The starting design is a nanobody (VHH) modelled against methylated-DNA--protein-cysteine methyltransferase, a DNA repair protein. Its three binding loops, CDR1 to CDR3, and part of its framework lie across the target's helices and neighbouring loops. All structures and binding outcomes here are computed, and none has been tested by experiment.

Target sequence: MTNFTEQVLGIIKSIPYGTVMTYGQISTYAGNPRGARQVSRILSSMSKKYGLPWHRVINSKGGISLSGEPGFIQGDLLSSEGVQVENKRINLKDYQHFLD

Starting binder: EVQLVESGGGVVQPGGSLRLSCAASGSTISRYILYWYRQAAGIERELIATIFSESFTFYVDSVKGRFTISRDNSENTMYLQMNSLRAEDTGLYYCAATLVRSRELPLYWGQGTLVTVSS

Modelled complex:
């Protein structure tokens, strides 16, 4: 497992219930600001194995970028945590978590 | 914008210790996530330690238990305590910073300090 991947996994696991982070935020926190696509690949390949809260990761516009059934599942999971989801969008001002 | 300057590098024997410093100016380090990277010859620069807060730190497996990242907000300085040094720890050590509440701002980098571990 690469150093970047270890940091990404730890950051994603740390996202609190009812909050979100963006792909770019996670990659920047893990020390690679240009690594958003790699974060997406880690989520797709490792979420089940590591029990990641993958549904708490959204794009920089506050949007659910997954299409079809996975996108609906993500929206439902976020709504079950009290996150307001409208037309596959989340208000980042209200729900984005920062590691401060 | 923050400016970062590393110091404390040098030559040590295997098993020895060094403490690196990263002095910041132009902004307070409490607003930043802070990092140590290292680069050995022929290898890409690698992240080795991160400090998000005094109680939230991250280490890669190769340094865990040997290196300790810390910061002192009153001195506006981050540190890396390196113990039980090995030949493979030889390299150029960089500090880096990013704003905690940024929307994907680039990392700010120091210029590096050289650590050589050889007998």
């Amino acid at each position: 497992m690469t150093n970047f991947t270890e940091q990404v996994l730890g950051i994603i696991k740390s996202i609190p219930y009812g909050t979100v982070m963006t792909y770019g935020q996670i990659s920047t926190y893990a020390g690679n600001p240009r690594g958003a696509r790699q974060v997406s690949r880690i989520l797709s390949s490792m979420s089940k194995k590591y029990g990641l809260p993958w549904h708490r990761v959204i794009n920089s516009k506050g949007g659910i970028s997954l299409s079809g059934e996975p996108g609906f599942i993500q929206g439902d999971l976020l709504s079950s945590e009290g996150v307001q989801v409208e037309n596959k969008r989340i208000n980042l001002k209200d729900y984005q978590h920062f590691l401060d | 914008e923050v400016q970062l300057v590393e110091s404390g590098g040098g030559v040590v024997q295997p098993g020895g210790s060094l403490r690196l410093s990263c002095a910041a100016s132009g902004s307070t380090i409490s607003r930043y996530i802070l990092y140590w990277y290292r680069q050995a010859a022929g290898i890409e620069r690698e992240l080795i330690a991160t400090i998000f807060s005094e109680s939230f730190t991250f280490y890669v497996d190769s340094v865990k238990g040997r290196f300790t990242i810390s910061r002192d907000n009153s001195e506006n300085t981050m540190y890396l305590q390196m113990n039980s040094l090995r030949a493979e720890d030889t390299g150029l050590y960089y500090c880096a910073a990013t704003l905690v509440r940024s929307r994907e701002l680039p990392l700010y980098w120091g210029q590096g300090t050289l650590v050589t571990v050889s007998s």

Numbering runs sequentially along each chain, without an antibody scheme, and residues are the binder's unless marked as the target's.

In CDR1, I33 rests on target Y29, and Y35 hydrogen-bonds to the backbone of target T28 and Y29. CDR2 lays the rings of F52, F56 and F58 over a patch that includes target Q7, I11, S14 and L99. In CDR3, R101 forms a salt bridge with target D100, while L107 covers target G31 and P33. From the framework, Y37 and L47 hydrogen-bond to target G31 and N3, respectively.

## Step 1: E54S+V100I

Does E54S+V100I make this binder stickier to the target?

Result: Yes, it is predicted to be stickier, and it becomes the best design so far. E54 had no lasting contact, whereas serine hydrogen-bonds to the backbone of target L99 and sits against target D100. Removing a negative charge near that aspartate may also help. I100 still touches target D100 but loses valine's backbone hydrogen bond to target Y29. The swaps arrive together, so neither can take the credit.

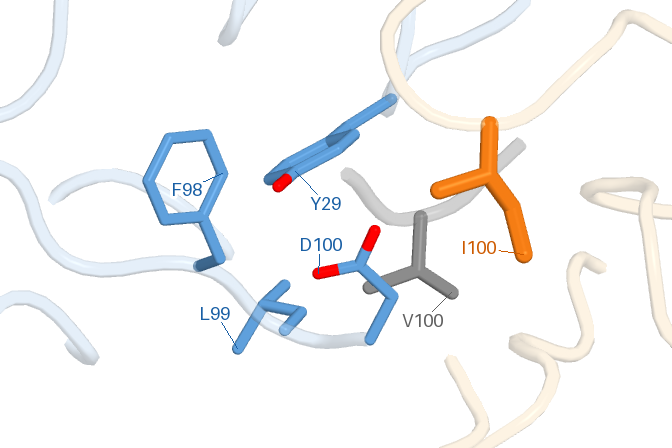
V100I, with the old side chain gray, the new one orange, and target Y29, F98, L99 and D100 blue. Each close-up shows one of several predicted models, with close polar atoms joined by dashes; the text goes by what most predictions agree on, which may be fewer bonds.

## Step 2: F58V+R101L

Can you tell whether F58V+R101L improves or worsens binding?

Result: It greatly worsens predicted binding, and no reliable bound arrangement emerges. F58 covered target G10, I11 and L99, while R101 lay on target F98 and paired with target D100. Shrinking the ring, removing the charge or both could be responsible.

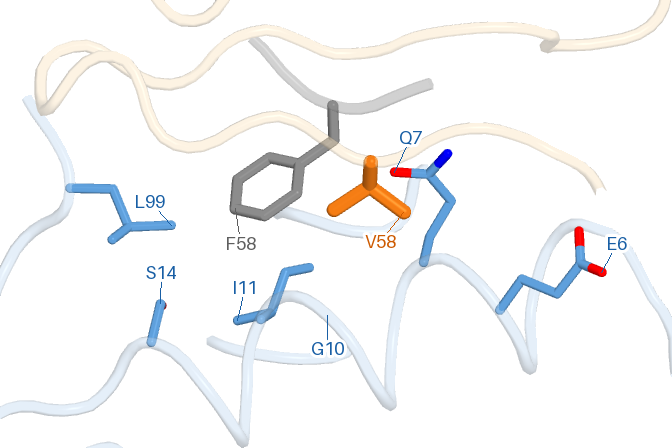
F58V beside target Q7, G10, I11 and L99.

## Step 3: S54R+L105F

How would you summarise the binding consequence of S54R+L105F?

Result: Predicted binding is reduced. R54 trades serine's hydrogen bond to target L99 for a hydrogen bond and salt bridge with target D100. L105 only grazed target P33, whereas phenylalanine lies against target Q25, T28 and Y29. These look like gains, but losses elsewhere, including F52 against target Y29 and L47 against target A30, may outweigh them.

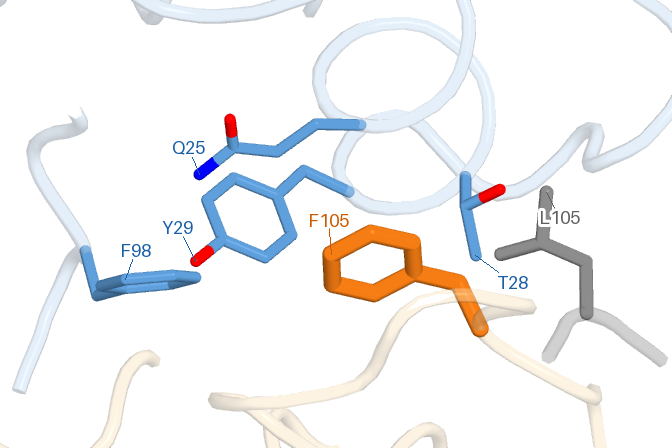
L105F near target Q25, T28 and Y29, with the old binder laid onto the new pose.

## Step 4: F56L+I100V+E104D

Would F56L+I100V+E104D bind less well than the best design so far?

Result: Yes, it is expected to bind less well. Position 56 still meets target L99, position 100 still meets target D100, and position 104 remains without a steady partner. However, F58 leaves target L99 and E46 leaves target N3. The smaller side chains may loosen the fit, though none can be singled out.

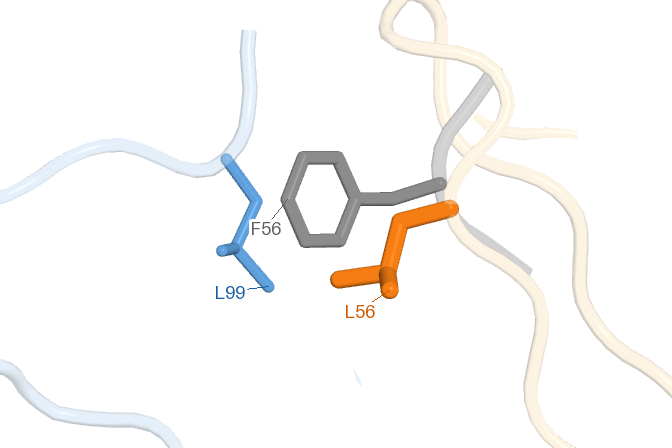
F56L next to target L99.

## Step 5: I33L+S54H+T98H

What do you predict I33L+S54H+T98H does to complex formation?

Result: Complex formation is predicted to be strongly disfavoured, and the binder cannot be placed with confidence. Previously, I33 rested on target Y29, S54 bonded to target L99, and T98 skimmed target T28. The histidine rings may crowd their sites, or leucine's different branching may fit poorly.

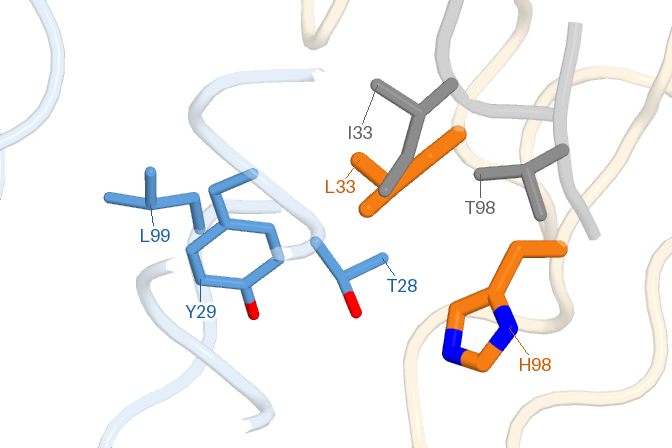
I33L and T98H with target T28, Y29 and L99.

## Step 6: L107T

Does L107T make the binder stickier?

Result: No, it is predicted to be far less sticky. Leucine sat against target P33, whose ring offers a nonpolar surface. The shorter, more polar threonine holds no stable contact, probably because it cannot reach that ring. Framework contacts with target N3 and A30 also disappear.

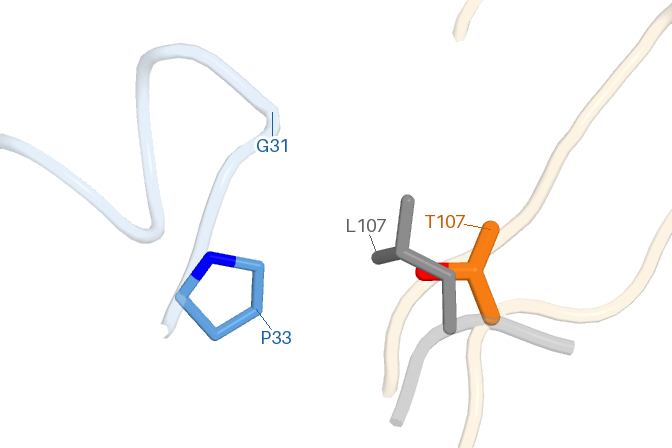
L107T beside target G31 and P33.

## Step 7: S54W

Does S54W improve or worsen binding?

Result: It sharply worsens modelled binding, leaving no trustworthy pose. Serine fitted close to the end of the target chain, bonding to the backbone of target L99. Tryptophan is probably too bulky there, a reading consistent with the earlier variants containing R54 or H54.

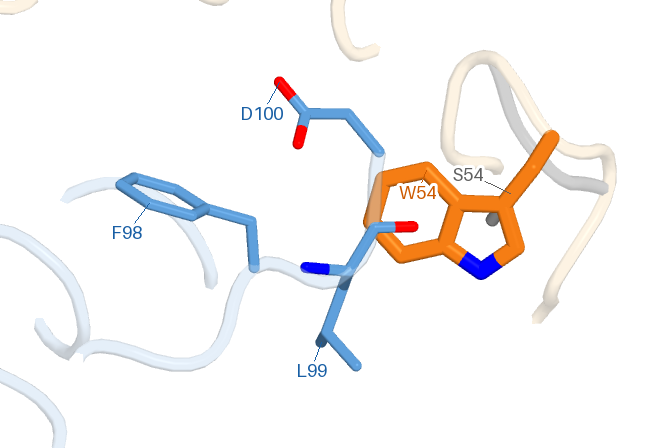
S54W near target F98, L99 and D100, with the variant laid onto the earlier design's pose.

## Step 8: L107Y

What is the binding consequence of L107Y?

Result: Computed binding is greatly reduced, and the binder's placement becomes uncertain. Tyrosine brings a large, rigid ring and a hydroxyl where leucine met target P33. Together with the threonine result, this suggests that the site prefers a medium-sized nonpolar side chain.

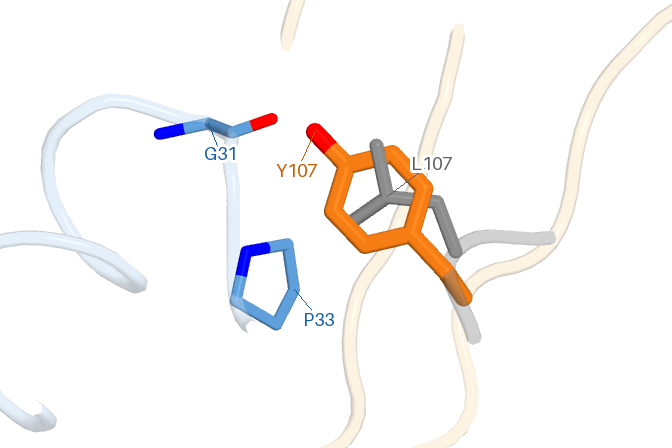
L107Y by target G31 and P33, with the variant overlaid on the earlier design's pose.

## Step 9: Y59F+R101Y

Would Y59F+R101Y bind less well than the best design so far?

Result: Yes, far less well in the prediction, with no convincing complex. Y59 only brushed target Q7, whereas R101 made a salt bridge to target D100 that neutral tyrosine cannot supply. The lost charge is a plausible cause, but this pair does not isolate it.

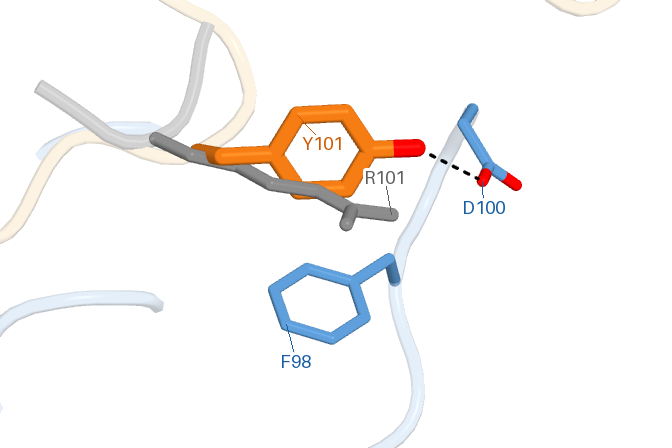
R101Y with target F98 and D100.

## Step 10: Y35F+R101G

How do you expect Y35F+R101G to affect complex formation?

Result: It is predicted to be heavily disfavoured, and no dependable pose appears. Phenylalanine lacks the hydroxyl that linked Y35 to the backbone of target T28. Glycine removes the side chain that met target F98 and D100, and may make CDR3 floppier. Either swap could be costly.

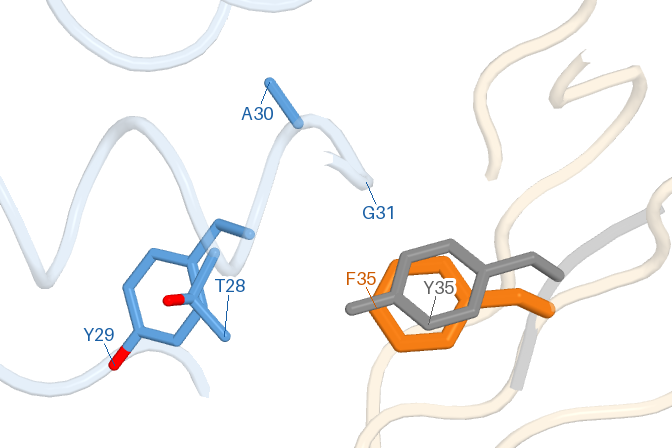
Y35F alongside target T28, Y29, A30 and G31.

## Step 11: Y35T

Is the binder stickier with Y35T?

Result: No, it is modelled as much less sticky, without a clear bound position. Tyrosine lay over target G31 while reaching the backbone of target T28. Threonine also has a hydroxyl, but is probably too short to do either job.

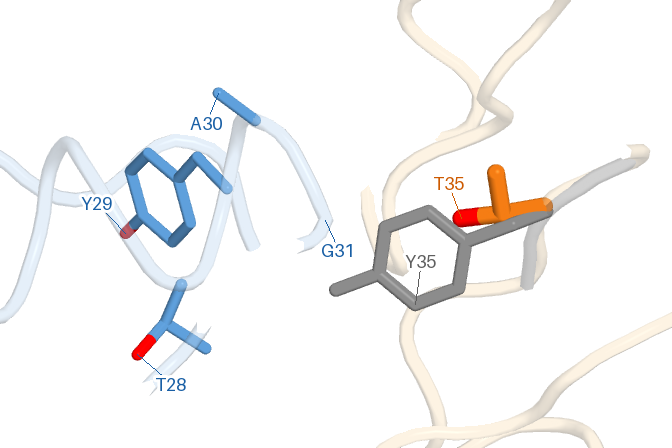
Y35T near target T28 to G31, with the variant placed on the earlier design's pose.

## Step 12: L105Q

Can you tell whether L105Q improves or worsens binding?

Result: It improves predicted binding, joining E54S+V100I in the best design so far. Glutamine, like leucine, only grazes target P33, so the contacts do not explain the gain. A polar side chain may simply suit this lightly engaged position.

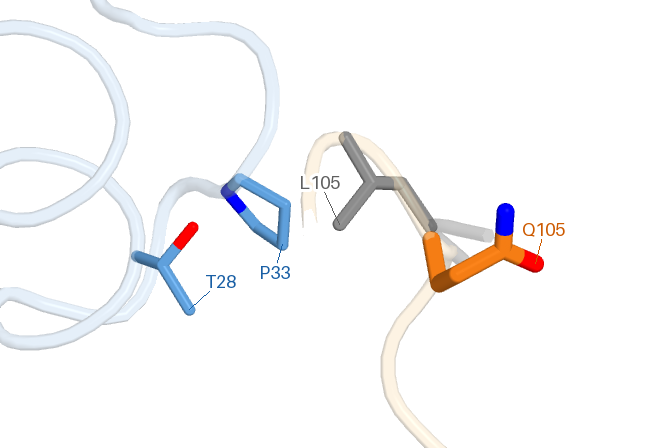
L105Q near target T28 and P33.

## Step 13: F58V

How would you sum up the effect of F58V alone on binding?

Result: Predicted binding is reduced. The ring's contacts with target G10, I11 and L99 give way to packing and a backbone hydrogen bond with target Q7. F52 picks up target I11 and new hydrogen bonds appear elsewhere, but L107 leaves target P33. The gains apparently do not repay the lost nonpolar contact.

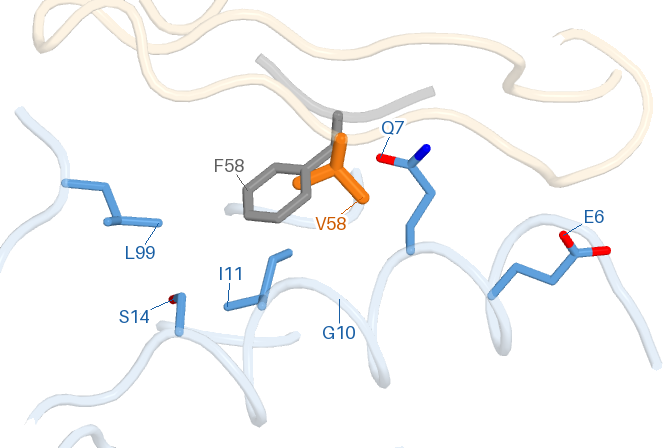
F58V among target Q7, G10, I11 and L99.

## Step 14: F58V+I100V+E104D

Would F58V+I100V+E104D bind less well than the best design so far?

Result: No, it is predicted to bind about as well, and the swaps are not kept. V58 meets target Q7 and G10, position 100 shifts from target D100 to T28, and D104 loses glutamate's faint contacts. Y35 regains its bond to target Y29, while R101 loses its salt bridge. Since F58V alone hurt, one or both companion swaps seem to compensate.

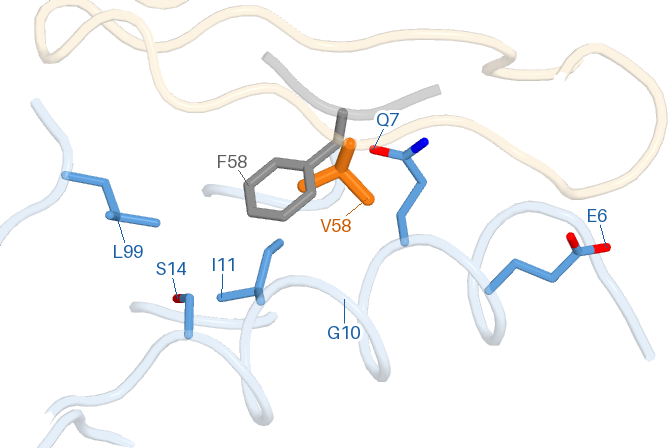
F58V with target E6, Q7, G10 and I11.

## Step 15: T98L

What do you predict for complex formation with T98L?

Result: It is predicted to be strongly disfavoured. Leucine packs against target T28, which threonine scarcely reached. Yet the framework loses its hydrogen bonds from Y37 to target G31 and from E46 to target N3, and L47 leaves target A30. The larger side chain may shift the binder in a way that this design accommodates poorly.

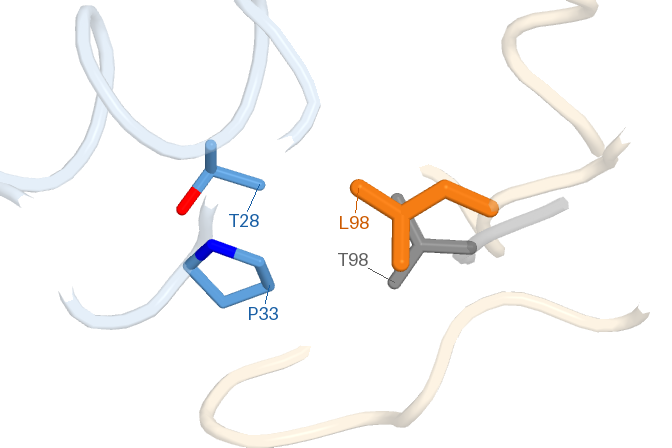
T98L beside target T28 and P33.

## Step 16: F58N

Does F58N make the binder stickier?

Result: No, it is predicted to be far less sticky, with no credible docking position. Asparagine puts a polar amide where the ring covered target G10, I11 and L99. Valine alone cost less, suggesting that nonpolar character matters on this patch.

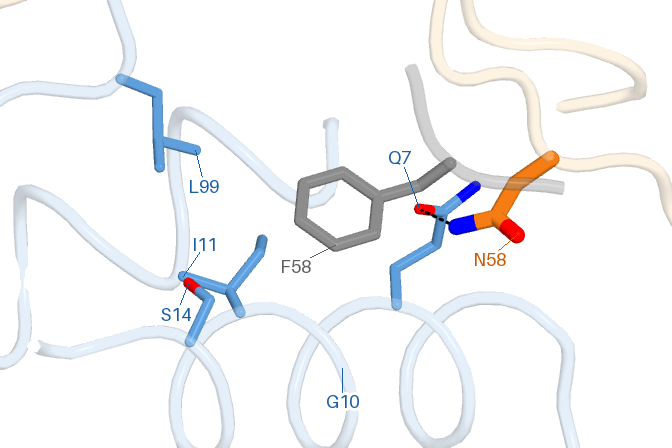
F58N facing target Q7, G10, I11 and L99.

## Step 17: F58V+T98L+I100V

Does F58V+T98L+I100V improve or worsen binding?

Result: It improves predicted binding, and all three swaps are kept. V58 exchanges the ring's contacts with target I11 and L99 for packing and a backbone hydrogen bond at target Q7. L98 settles against target T28, and V100 touches target Y29 as well as D100. F52 takes over target I11, F56 reaches target S14, and Y35 bonds to target Y29, although Y37 loses its bond to target G31 and L107 leaves target P33.

F58V and T98L each hurt alone, so the benefit depends on the combination. Perhaps the smaller valines allow a fit that accommodates the leucine.

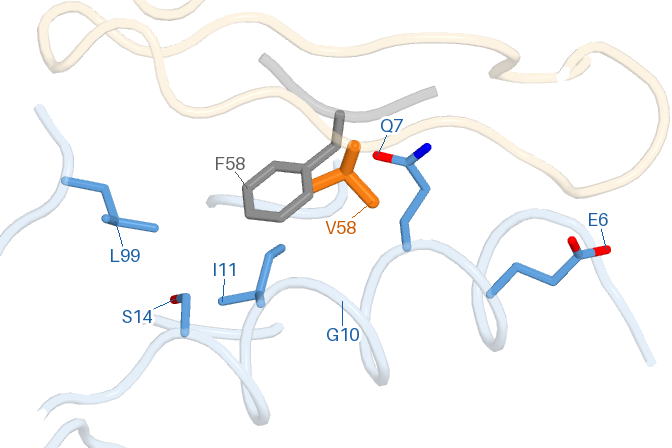
F58V amid target Q7, G10, I11, S14 and L99.

## What this target wants

The best design overall comes from step 17. It carries E54S+F58V+T98L+L105Q, with position 100 back at its original valine. Its interface is modelled with confidence, and it is predicted to bind far better than the start.

Final binder: EVQLVESGGGVVQPGGSLRLSCAASGSTISRYILYWYRQAAGIERELIATIFSSSFTVYVDSVKGRFTISRDNSENTMYLQMNSLRAEDTGLYYCAALLVRSREQPLYWGQGTLVTVSS

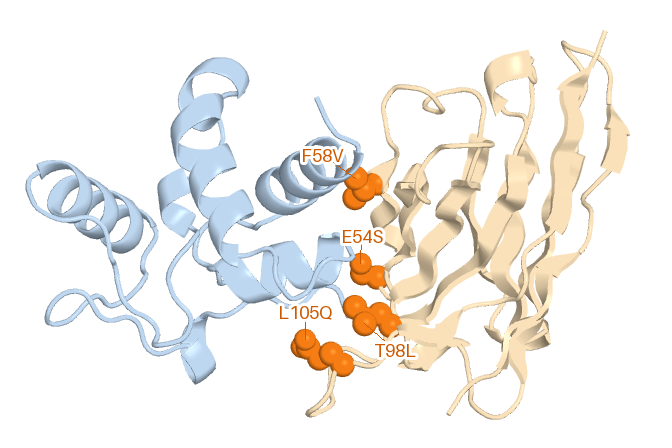
The whole final complex, with the target pale blue, the binder pale orange and side chains that differ from the start as orange spheres.

The predictions favour nonpolar cover over target G10, I11, Y29 and L99, supplied by I33, F52, F56, V58 and V100. Around it they favour well-placed polar groups: tyrosine at 35 to reach the backbone of target T28 and Y29, a small serine at 54, and glutamine at the peripheral position 105. Arginine at 101 also seems valuable against target F98 and D100, though it was never replaced alone. Framework residues, including L47 and V60, extend the interface to target N3, E6 and Q7.

The predictions argue against bulk at 54, a short side chain at 35 and a polar one at 58. At 107 they prefer leucine to threonine or tyrosine, even though its packing on target P33 is absent from the final model. Valine at 58 and leucine at 98 are favoured only together, alongside valine at 100, so these positions are best chosen as a set.